Client: My target is a hemerythrin-like domain-containing protein from Vibrionaceae, with this sequence: MMLDSIHTEHGYINRLLNILQQKLDAIENGRTVNYSLIKDIVEYLQQYAEHCHHPKEDILYRYYQSHYAKNGDMQSLEQEHHQLAQLTAEFADTVEMVLMDAVIPLDIFAEKLNVFVARQKAHLEFEEKNIFPLIRRDFTAEDWVAVSKELHVYQDDPLFGEHVDARYQKLSEHIST

The starting design is a 74-residue minibinder: GAEATLRDYYRRKRNYKQNKRGEARLIEKKRKTGSGGLIVMYTKRLRLIREYMRLTRRIKRRSKREYRRLLREQ

Folding the sequences together gives this model.
């Protein structure tokens, strides 16, 4: 079922956000961190979440509102997907500057990382607690067939799927341990 | 203490100089490029490194003031 697939993707995203949280904790305790790993995680979130995951959710939210009831929270979530894309791009730029040997005050980097992780986690939690139950309650088998036709072109996950994309091989090895 | 504060001051001074060199490299790359997309990218990166330099200078000045305060309170 498509909602189960989206829930599984939330699990993948949360695993990566937990790794980022561990890096934040390390920074706050004066330990060094692997910025290349942070870059790889942020790049995956930017490329996959924004281009594959969020569009799937937006299709669900639009379909529900067309066929059942208008919902202000679902409208707000579509706008929030845009805001998360902006946040992710800004944080990605910050990480890239560090990798290019710019020196950011470490407390400023930690704050940007904290905001990034917290905003992403809060977004997922709100969807799981407040929105998905409505869709799960109301959608019929016919609704799932209709929505699935709109989404049949999305590809396998390049990090967590059957075949790991070469660009994510190092990240995949890190998260497998 | 006073020694740790002085070490932080010199660390921030070093960091500022490193970013100043990075700024100079970005200015040169921006001047040399003919690509509109690269000009936008280098402009954003210049804004970021200048922000980092400004923040580092503020922290550096705060550390120097705190060091002087600790010396007066001896």
């Amino acid at each position: 079922m498509m909602l189960d697939s989206i829930h599984t993707e939330h699990g993948y995203i949360n695993r990566l956000l937990n790794i980022l949280q561990q890096k934040l904790d390390a920074i706050e305790n004066g330990r060094t961190v692997n910025y290349s790993l942070i870059k790889d995680i942020v790049e995956y979130l930017q490329q996959y979440a924004e281009h594959c995951h969020h569009p799937k959710e937006d299709i669900l939210y639009r379909y529900y509102q067309s066929h059942y009831a208008k919902n202000g929270d679902m409208q707000s979530l579509e706008q929030e997907h845009h805001q998360l894309a902006q946040l992710t791009a800004e944080f990605a730029d910050t990480v890239e500057m560090v990798l290019m040997d710019a020196v950011i005050p470490l407390d400023i980097f930690a704050e940007k990382l904290n905001v990034f992780v917290a905003r992403q986690k809060a977004h997922l939690e709100f969807e799981e607690k407040n929105i998905f139950p409505l869709i799960r309650r109301d959608f019929t088998a016919e609704d799932w067939v209709a929505v699935s036709k709109e989404l049949h072109v999305y590809q396998d996950d390049p990090l967590f799927g059957e075949h790991v994309d070469a660009r994510y091989q190092k990240l995949s090895e890190h998260i497998s341990t | 203490g006073a020694e740790a504060t002085l070490r932080d001051y010199y660390r921030r001074k070093r960091n500022y100089k490193q970013n100043k060199r990075g700024e100079a490299r970005l200015i040169e790359k921006k001047r040399k490029t003919g690509s509109g997309g690269l000009i936008v990218m280098y402009t954003k990166r210049l804004r970021l490194i200048r922000e980092y330099m400004r923040l580092t200078r503020r922290i550096k000045r705060r550390s120097k003031r705190e060091y002087r305060r600790l010396l007066r309170e001896q």

How does it sit on the target?

Consultant: The structures here are modelled, so every binding effect is a prediction rather than a measurement. The binder uses two helices. On the first, Asn15, Gln18 and Asn19 gather around Val103 in a target loop, with Gln18 and Asn19 hydrogen bonding to the backbone of target Asp101 and Val103, respectively. On the second, Arg45, Leu48, Ile49 and Tyr52 surround target Met97. Binder Lys44 forms a salt bridge with target Asp93, while binder Leu55 and Ile59 rest on target Ile108 and Pro105.

Client: What happens if I change arginine 45 to alanine?

Consultant: That mutant is predicted to bind worse. The arginine lies against target Met97 and Met100, which a methyl group probably cannot cover. The mutant has no reliable pose, so that explanation is an inference.

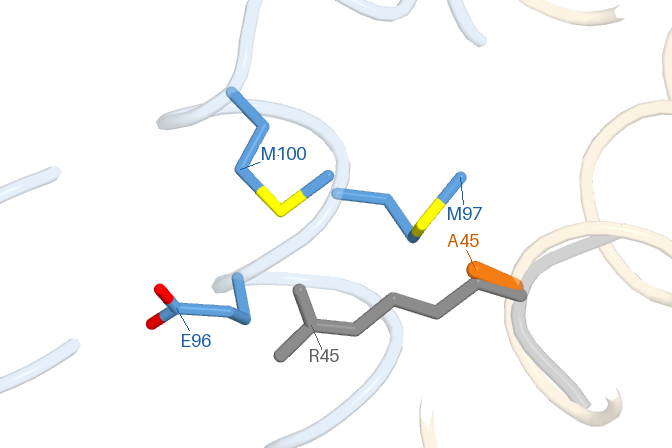
Arginine 45 to alanine, overlaid on the earlier pose, with the old side chain gray, the new one orange, and target Glu96, Met97 and Met100 blue. Each close-up shows one of several predicted models, with close polar atoms joined by dashes; only those that persist from model to model count as bonds in the text.

Client: And serine 35 to aspartate?

Consultant: It ranks worse than the start. Binder Ser35 sits in a loop without lasting target contact, and the mutant cannot be placed with confidence, so contacts do not explain the loss.

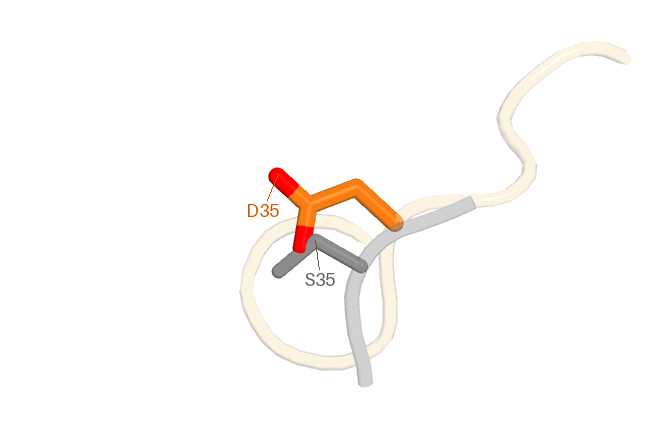
Serine 35 to aspartate, with no target residue near enough to draw.

Client: What about glycine 22 to phenylalanine?

Consultant: The modelled interaction gets far stronger. Glycine offers no side chain here on the first helix, whereas the ring lies against target Met97, Met100, Asp101 and Ala102. It probably fills a largely nonpolar gap, and replacing glycine may also steady the helix. Binder Arg45 takes over from Lys44 in bridging to target Asp93, and binder Arg25 hydrogen bonds to the target's Met100 backbone. This becomes the incumbent, the best design so far, which mutants are built on and compared with.

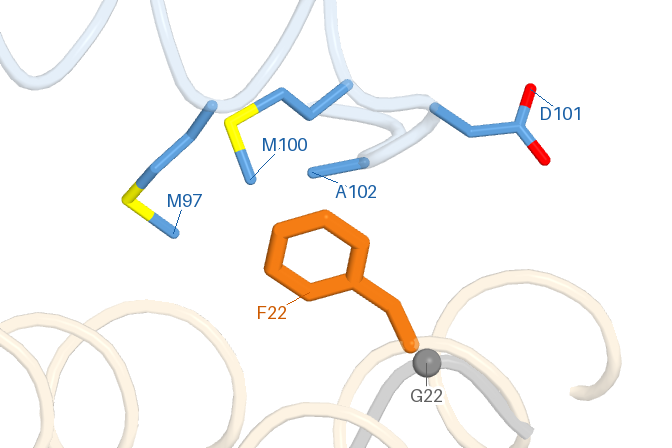
Glycine 22 to phenylalanine, with target Met97, Met100, Asp101 and Ala102.

Client: Suppose I combine phenylalanine 22 to tyrosine with arginine 45 to glycine.

Consultant: The pair is predicted to bind far worse, with no dependable pose. Glycine removes the side chain that meets target Asp93 and Met97 and may loosen the second helix, while tyrosine brings a polar hydroxyl to the ring's site. Either could contribute.

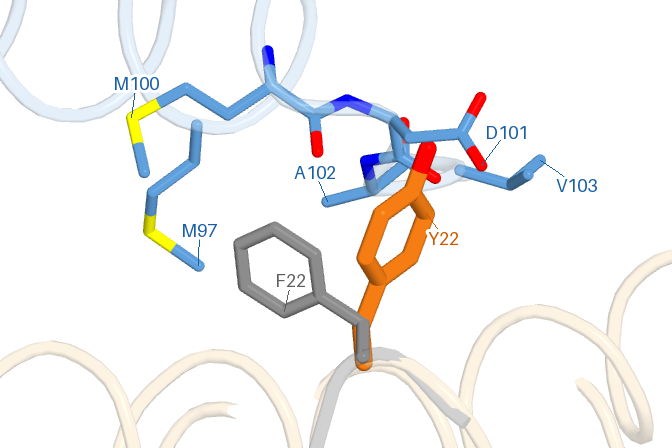
Phenylalanine 22 to tyrosine, overlaid on the earlier pose, with target Met97 and Met100 through Val103.

Client: How about asparagine 15 to glutamine with tyrosine 52 to phenylalanine?

Consultant: The ranking is about the same. Binder Gln15 still touches target Val103, and binder Phe52 keeps target Ile104 while letting go of Pro105, which binder Ile59 picks up. These conservative substitutions seem to preserve the packing, and neither is kept.

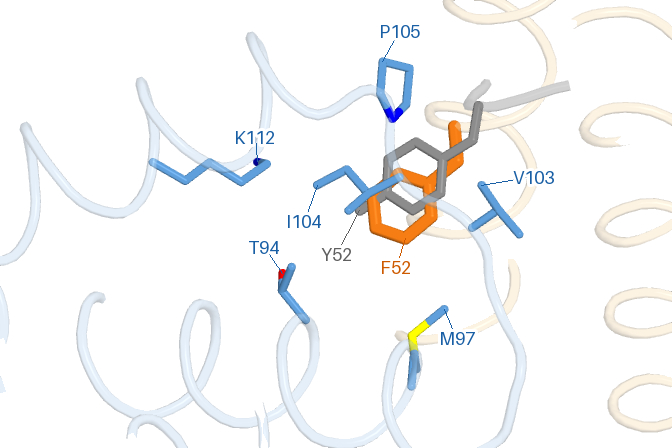
Tyrosine 52 to phenylalanine, with target residues including Thr94, Met97, Ile104 and Pro105.

Client: And lysine 29 to tyrosine with isoleucine 49 to leucine?

Consultant: Together they are expected to hurt badly. In the incumbent, Lys29 only grazes target Met100, while Ile49 sits against target Met97 and Ala102. A bulky ring or a differently branched chain might disturb that fit, but without a trustworthy pose the cause stays open.

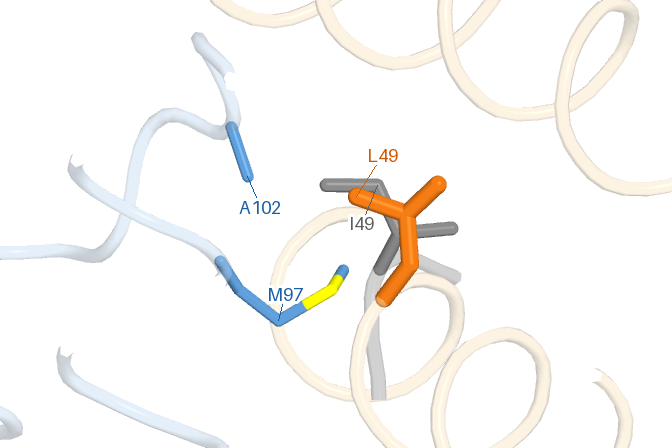
Isoleucine 49 to leucine, with target Met97 and Ala102.

Client: What does phenylalanine 22 to tyrosine do alone?

Consultant: It is predicted to weaken binding. Tyrosine meets the same target residues as phenylalanine, so the contacts show no obvious cause. Its hydroxyl may be partly shielded from water without gaining a hydrogen bond in return. The binder keeps Phe22.

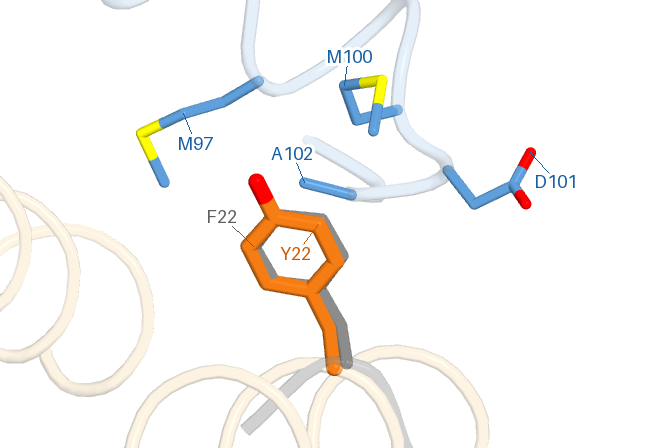
Phenylalanine 22 to tyrosine, with target Met97, Met100, Asp101 and Ala102.

Client: What about isoleucine 49 to phenylalanine plus leucine 55 to tyrosine?

Consultant: Predicted binding is essentially unchanged. Binder Phe49 retains target Met97 and Ala102. Binder Tyr55 keeps target Ile108, reaches Pro105 and hydrogen bonds to Asp107. Elsewhere, binder Tyr52 gains target Thr94 and Met97 but loses Pro105, and binder Phe22 loses target Asp101. New contacts need not bring a net gain, and the incumbent stands.

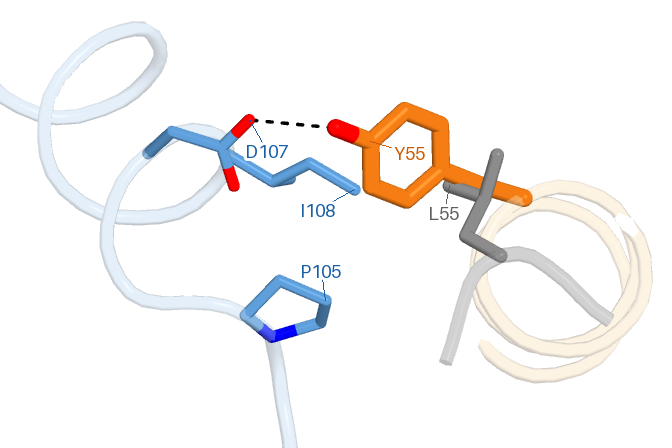
Leucine 55 to tyrosine, with target Pro105, Asp107 and Ile108.

Client: And lysine 44 to arginine?

Consultant: This mutant is predicted to bind better. The incumbent's lysine merely brushes target Glu90, whereas arginine lies along target Ala89, Glu90 and Asp93 and forms a salt bridge with Asp93. Its longer reach and broad guanidinium group probably suit this acidic helix. Binder Arg47 and Glu51 also gain salt bridges to target Glu90 and Lys112, though binder Arg25 loses its hydrogen bond. Arg44 joins Phe22 in the incumbent.

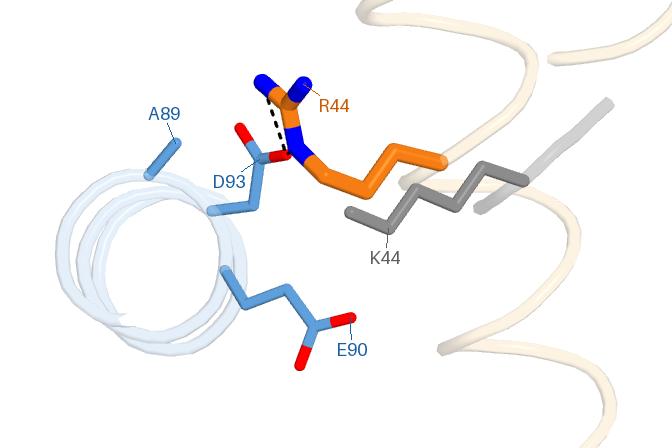
Lysine 44 to arginine, with target Ala89, Glu90 and Asp93.

Client: What if I then change arginine 44 to histidine?

Consultant: The modelled interaction gets weaker. Histidine hardly reaches target Asp93, and the salt bridge and the packing against Ala89 and Glu90 disappear. Being shorter and mostly uncharged, it is probably a poor match for that surface.

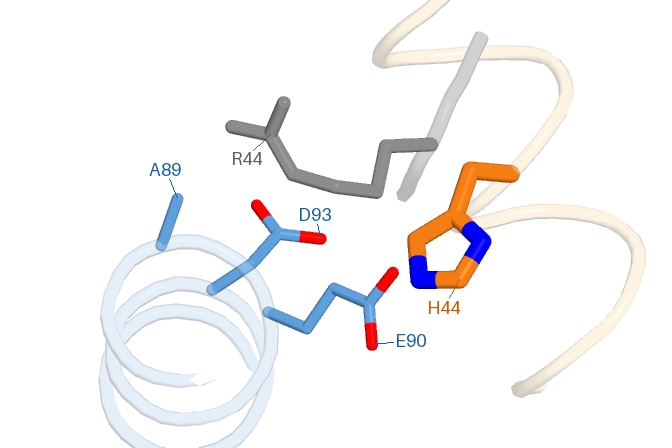
Arginine 44 to histidine, with target Ala89, Glu90 and Asp93.

Client: How does arginine 45 to lysine fare alongside isoleucine 49 to valine?

Consultant: It ranks far worse. Yet binder Lys45 forms salt bridges with target Asp93 and Glu96, and both new residues still touch target Met97. The arginine's packing against those acids goes, as does the bridge from binder Glu51 to target Lys112. Smaller side chains may fit less snugly, but the contacts do not fully explain so large a drop or single out either substitution.

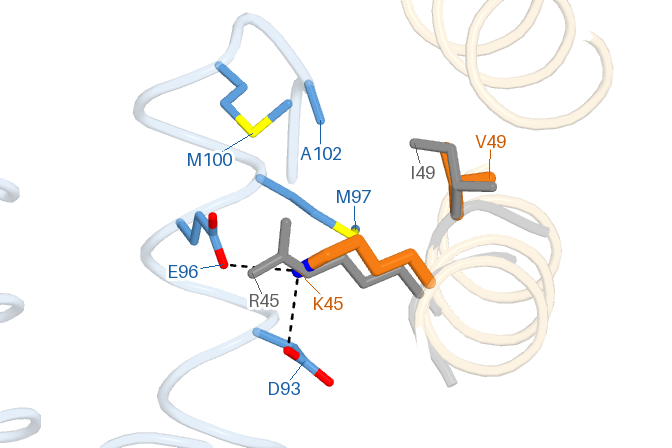
Arginine 45 to lysine and isoleucine 49 to valine, with target Asp93, Glu96, Met97, Met100 and Ala102.

Client: What about glutamine 18 to histidine?

Consultant: It ranks level with the incumbent. Histidine keeps the contact with target Val103 and the hydrogen bond to the Asp101 backbone, and adds packing and a hydrogen bond to Asp101 itself. Meanwhile binder Ile49 loses target Met97, which may offset the gain. Gln18 stays in the binder.

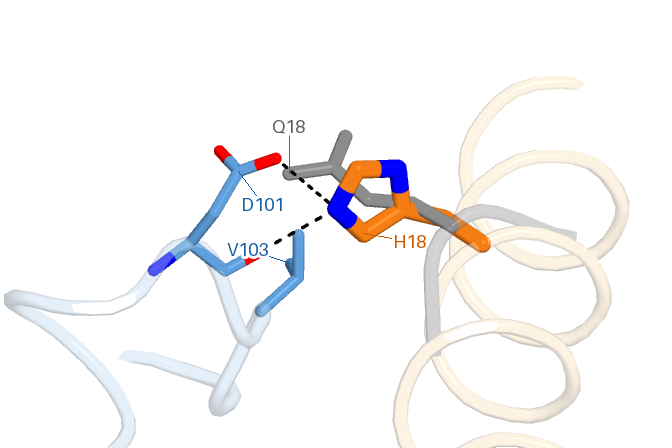
Glutamine 18 to histidine, with target Asp101 and Val103.

Client: And arginine 47 to lysine with tyrosine 52 to methionine?

Consultant: They are expected to make little difference. Lysine gives up the salt bridge to target Glu90. Methionine loses the hydrogen bond to target Thr94 and the contact with Met97, but keeps Ile104 and reaches Ile108. That nonpolar packing may compensate. Neither substitution is carried forward.

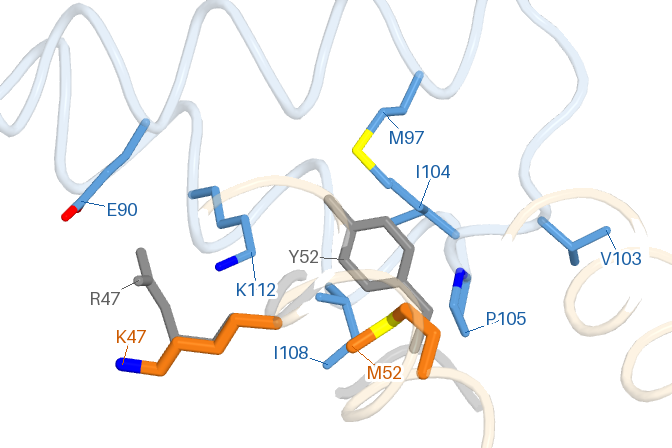
Tyrosine 52 to methionine and arginine 47 to lysine, with target residues including Glu90, Met97, Ile104 and Ile108.

Client: Suppose I pair tyrosine 52 to phenylalanine with leucine 55 to alanine.

Consultant: That is predicted to strengthen binding. Binder Phe52 loses the hydrogen bond to target Thr94 but keeps Met97 and Ile104 and adds Ala102. Binder Ala55 still touches target Ile108. A smaller neighbour might let the ring settle onto this nonpolar patch, although no mutant isolates either substitution, so the credit belongs to the pair. Both enter the incumbent.

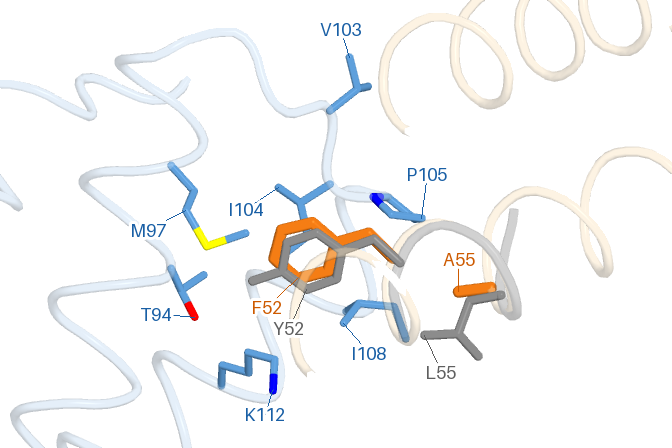
Tyrosine 52 to phenylalanine and leucine 55 to alanine, with target residues including Thr94, Met97, Ile104 and Ile108.

Client: What does glutamate 51 to glutamine do?

Consultant: The modelled interaction holds about steady. Binder Glu51 forms a salt bridge with target Lys112 but also sits near the negative charge of target Glu90. Glutamine removes that repulsion and trades the bridge for a hydrogen bond, so the effects plausibly cancel. The incumbent keeps glutamate.

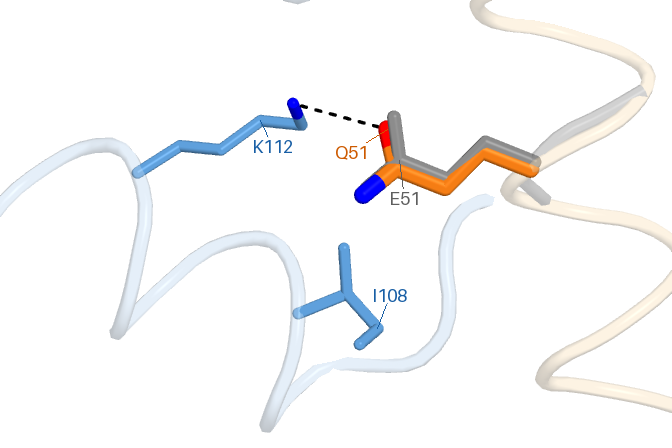
Glutamate 51 to glutamine, with target Ile108 and Lys112.

Client: How about arginine 12 to lysine with arginine 44 to methionine?

Consultant: The combination is expected to hurt. Binder Arg12 has only a glancing contact with target Pro105, which lysine loses. Binder Met44 lies against target Glu90 and Asp93 but cannot form arginine's salt bridge. That loss seems the likelier cause, in line with the histidine mutant, though the substitutions are not separated.

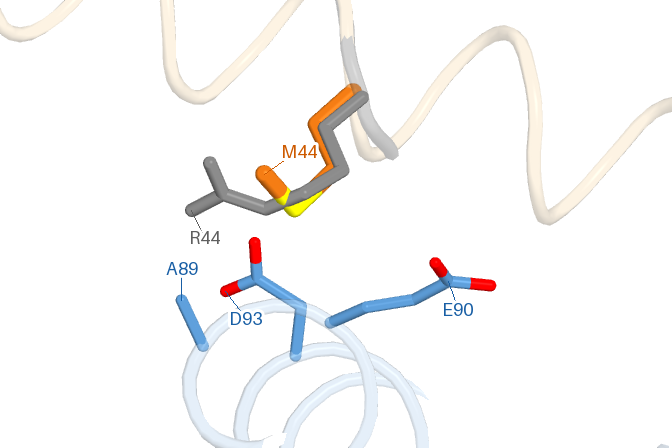
Arginine 44 to methionine, with target Ala89, Glu90 and Asp93.

Client: And arginine 47 to leucine?

Consultant: Predicted binding barely moves. The salt bridge to target Glu90 disappears, and leucine finds no stable partner. That bridge apparently contributes little, as is common when water competes for charged groups. The incumbent remains.

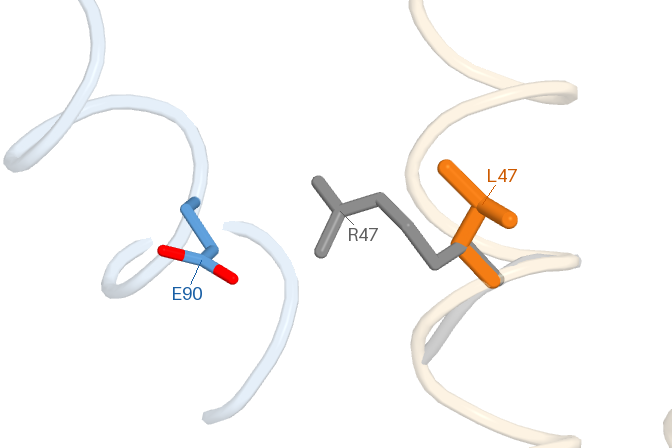
Arginine 47 to leucine, with target Glu90.

Client: What about glycine 1 to serine with asparagine 15 to aspartate?

Consultant: This mutant ranks about the same and is not adopted. The binder's first residue makes no sustained target contact in either form. Aspartate rests on target Val103 as asparagine does, probably because their shapes are so similar.

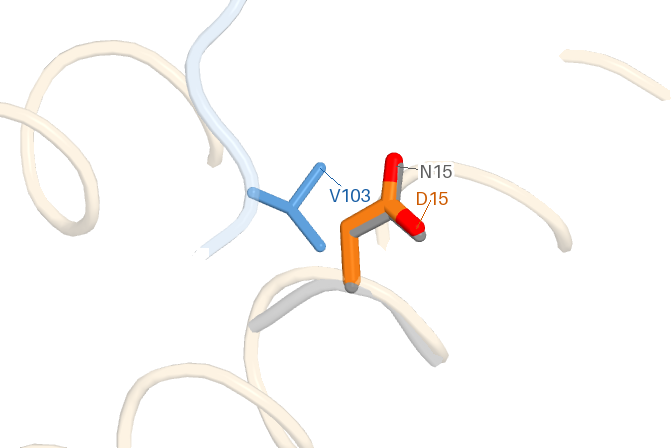
Asparagine 15 to aspartate, with target Val103.

Client: Which design comes out best overall?

Consultant: The one combining glycine 22 to phenylalanine, lysine 44 to arginine, tyrosine 52 to phenylalanine and leucine 55 to alanine. It is predicted to bind far better than the start, and its interface is modelled with confidence. Its sequence is: GAEATLRDYYRRKRNYKQNKRFEARLIEKKRKTGSGGLIVMYTRRLRLIREFMRATRRIKRRSKREYRRLLREQ

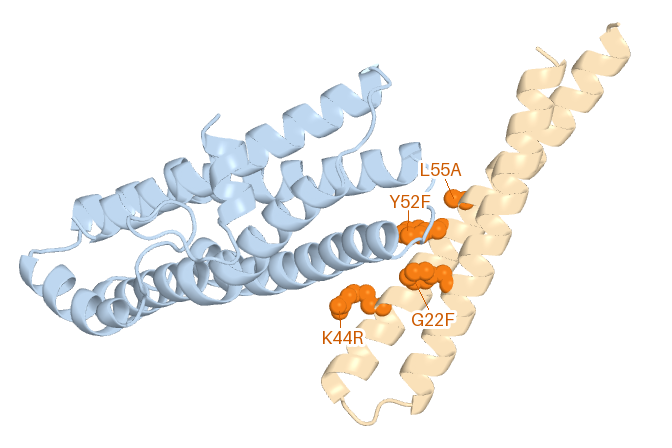
The whole final complex, with the target pale blue, the binder pale orange and the side chains that differ from the start as orange spheres.

Client: So what does this target want from a binder?

Consultant: The predictions favor nonpolar cover over target Met97, Met100, Ala102 and Ile104. Binder Phe22 gives the clearest gain, with Leu48, Ile49 and Phe52 completing the patch, and Phe52 is favored in company with a small Ala55. Beside that patch, the acidic helix around target Asp93 calls for long, positively charged side chains: arginine at binder position 44 outranks lysine and histidine, and every mutant replacing binder Arg45 ranks lower. Along the target loop, binder Gln18 and Asn19 supply hydrogen bonds to the backbone, and histidine serves about as well at 18.

The predictions argue against a hydroxyl on the ring at binder position 22, short or neutral residues at 44 and 45, and aspartate at 35. Position 49 deserves caution, since leucine and valine each appear in a pair that ranks far worse, although phenylalanine appears in a neutral one. Binder positions 15, 47 and 51 look more forgiving. An extra hydrogen bond or salt bridge at the rim is no assurance of stronger predicted binding, so give priority to the nonpolar fit around target Met97 and the arginines facing target Asp93.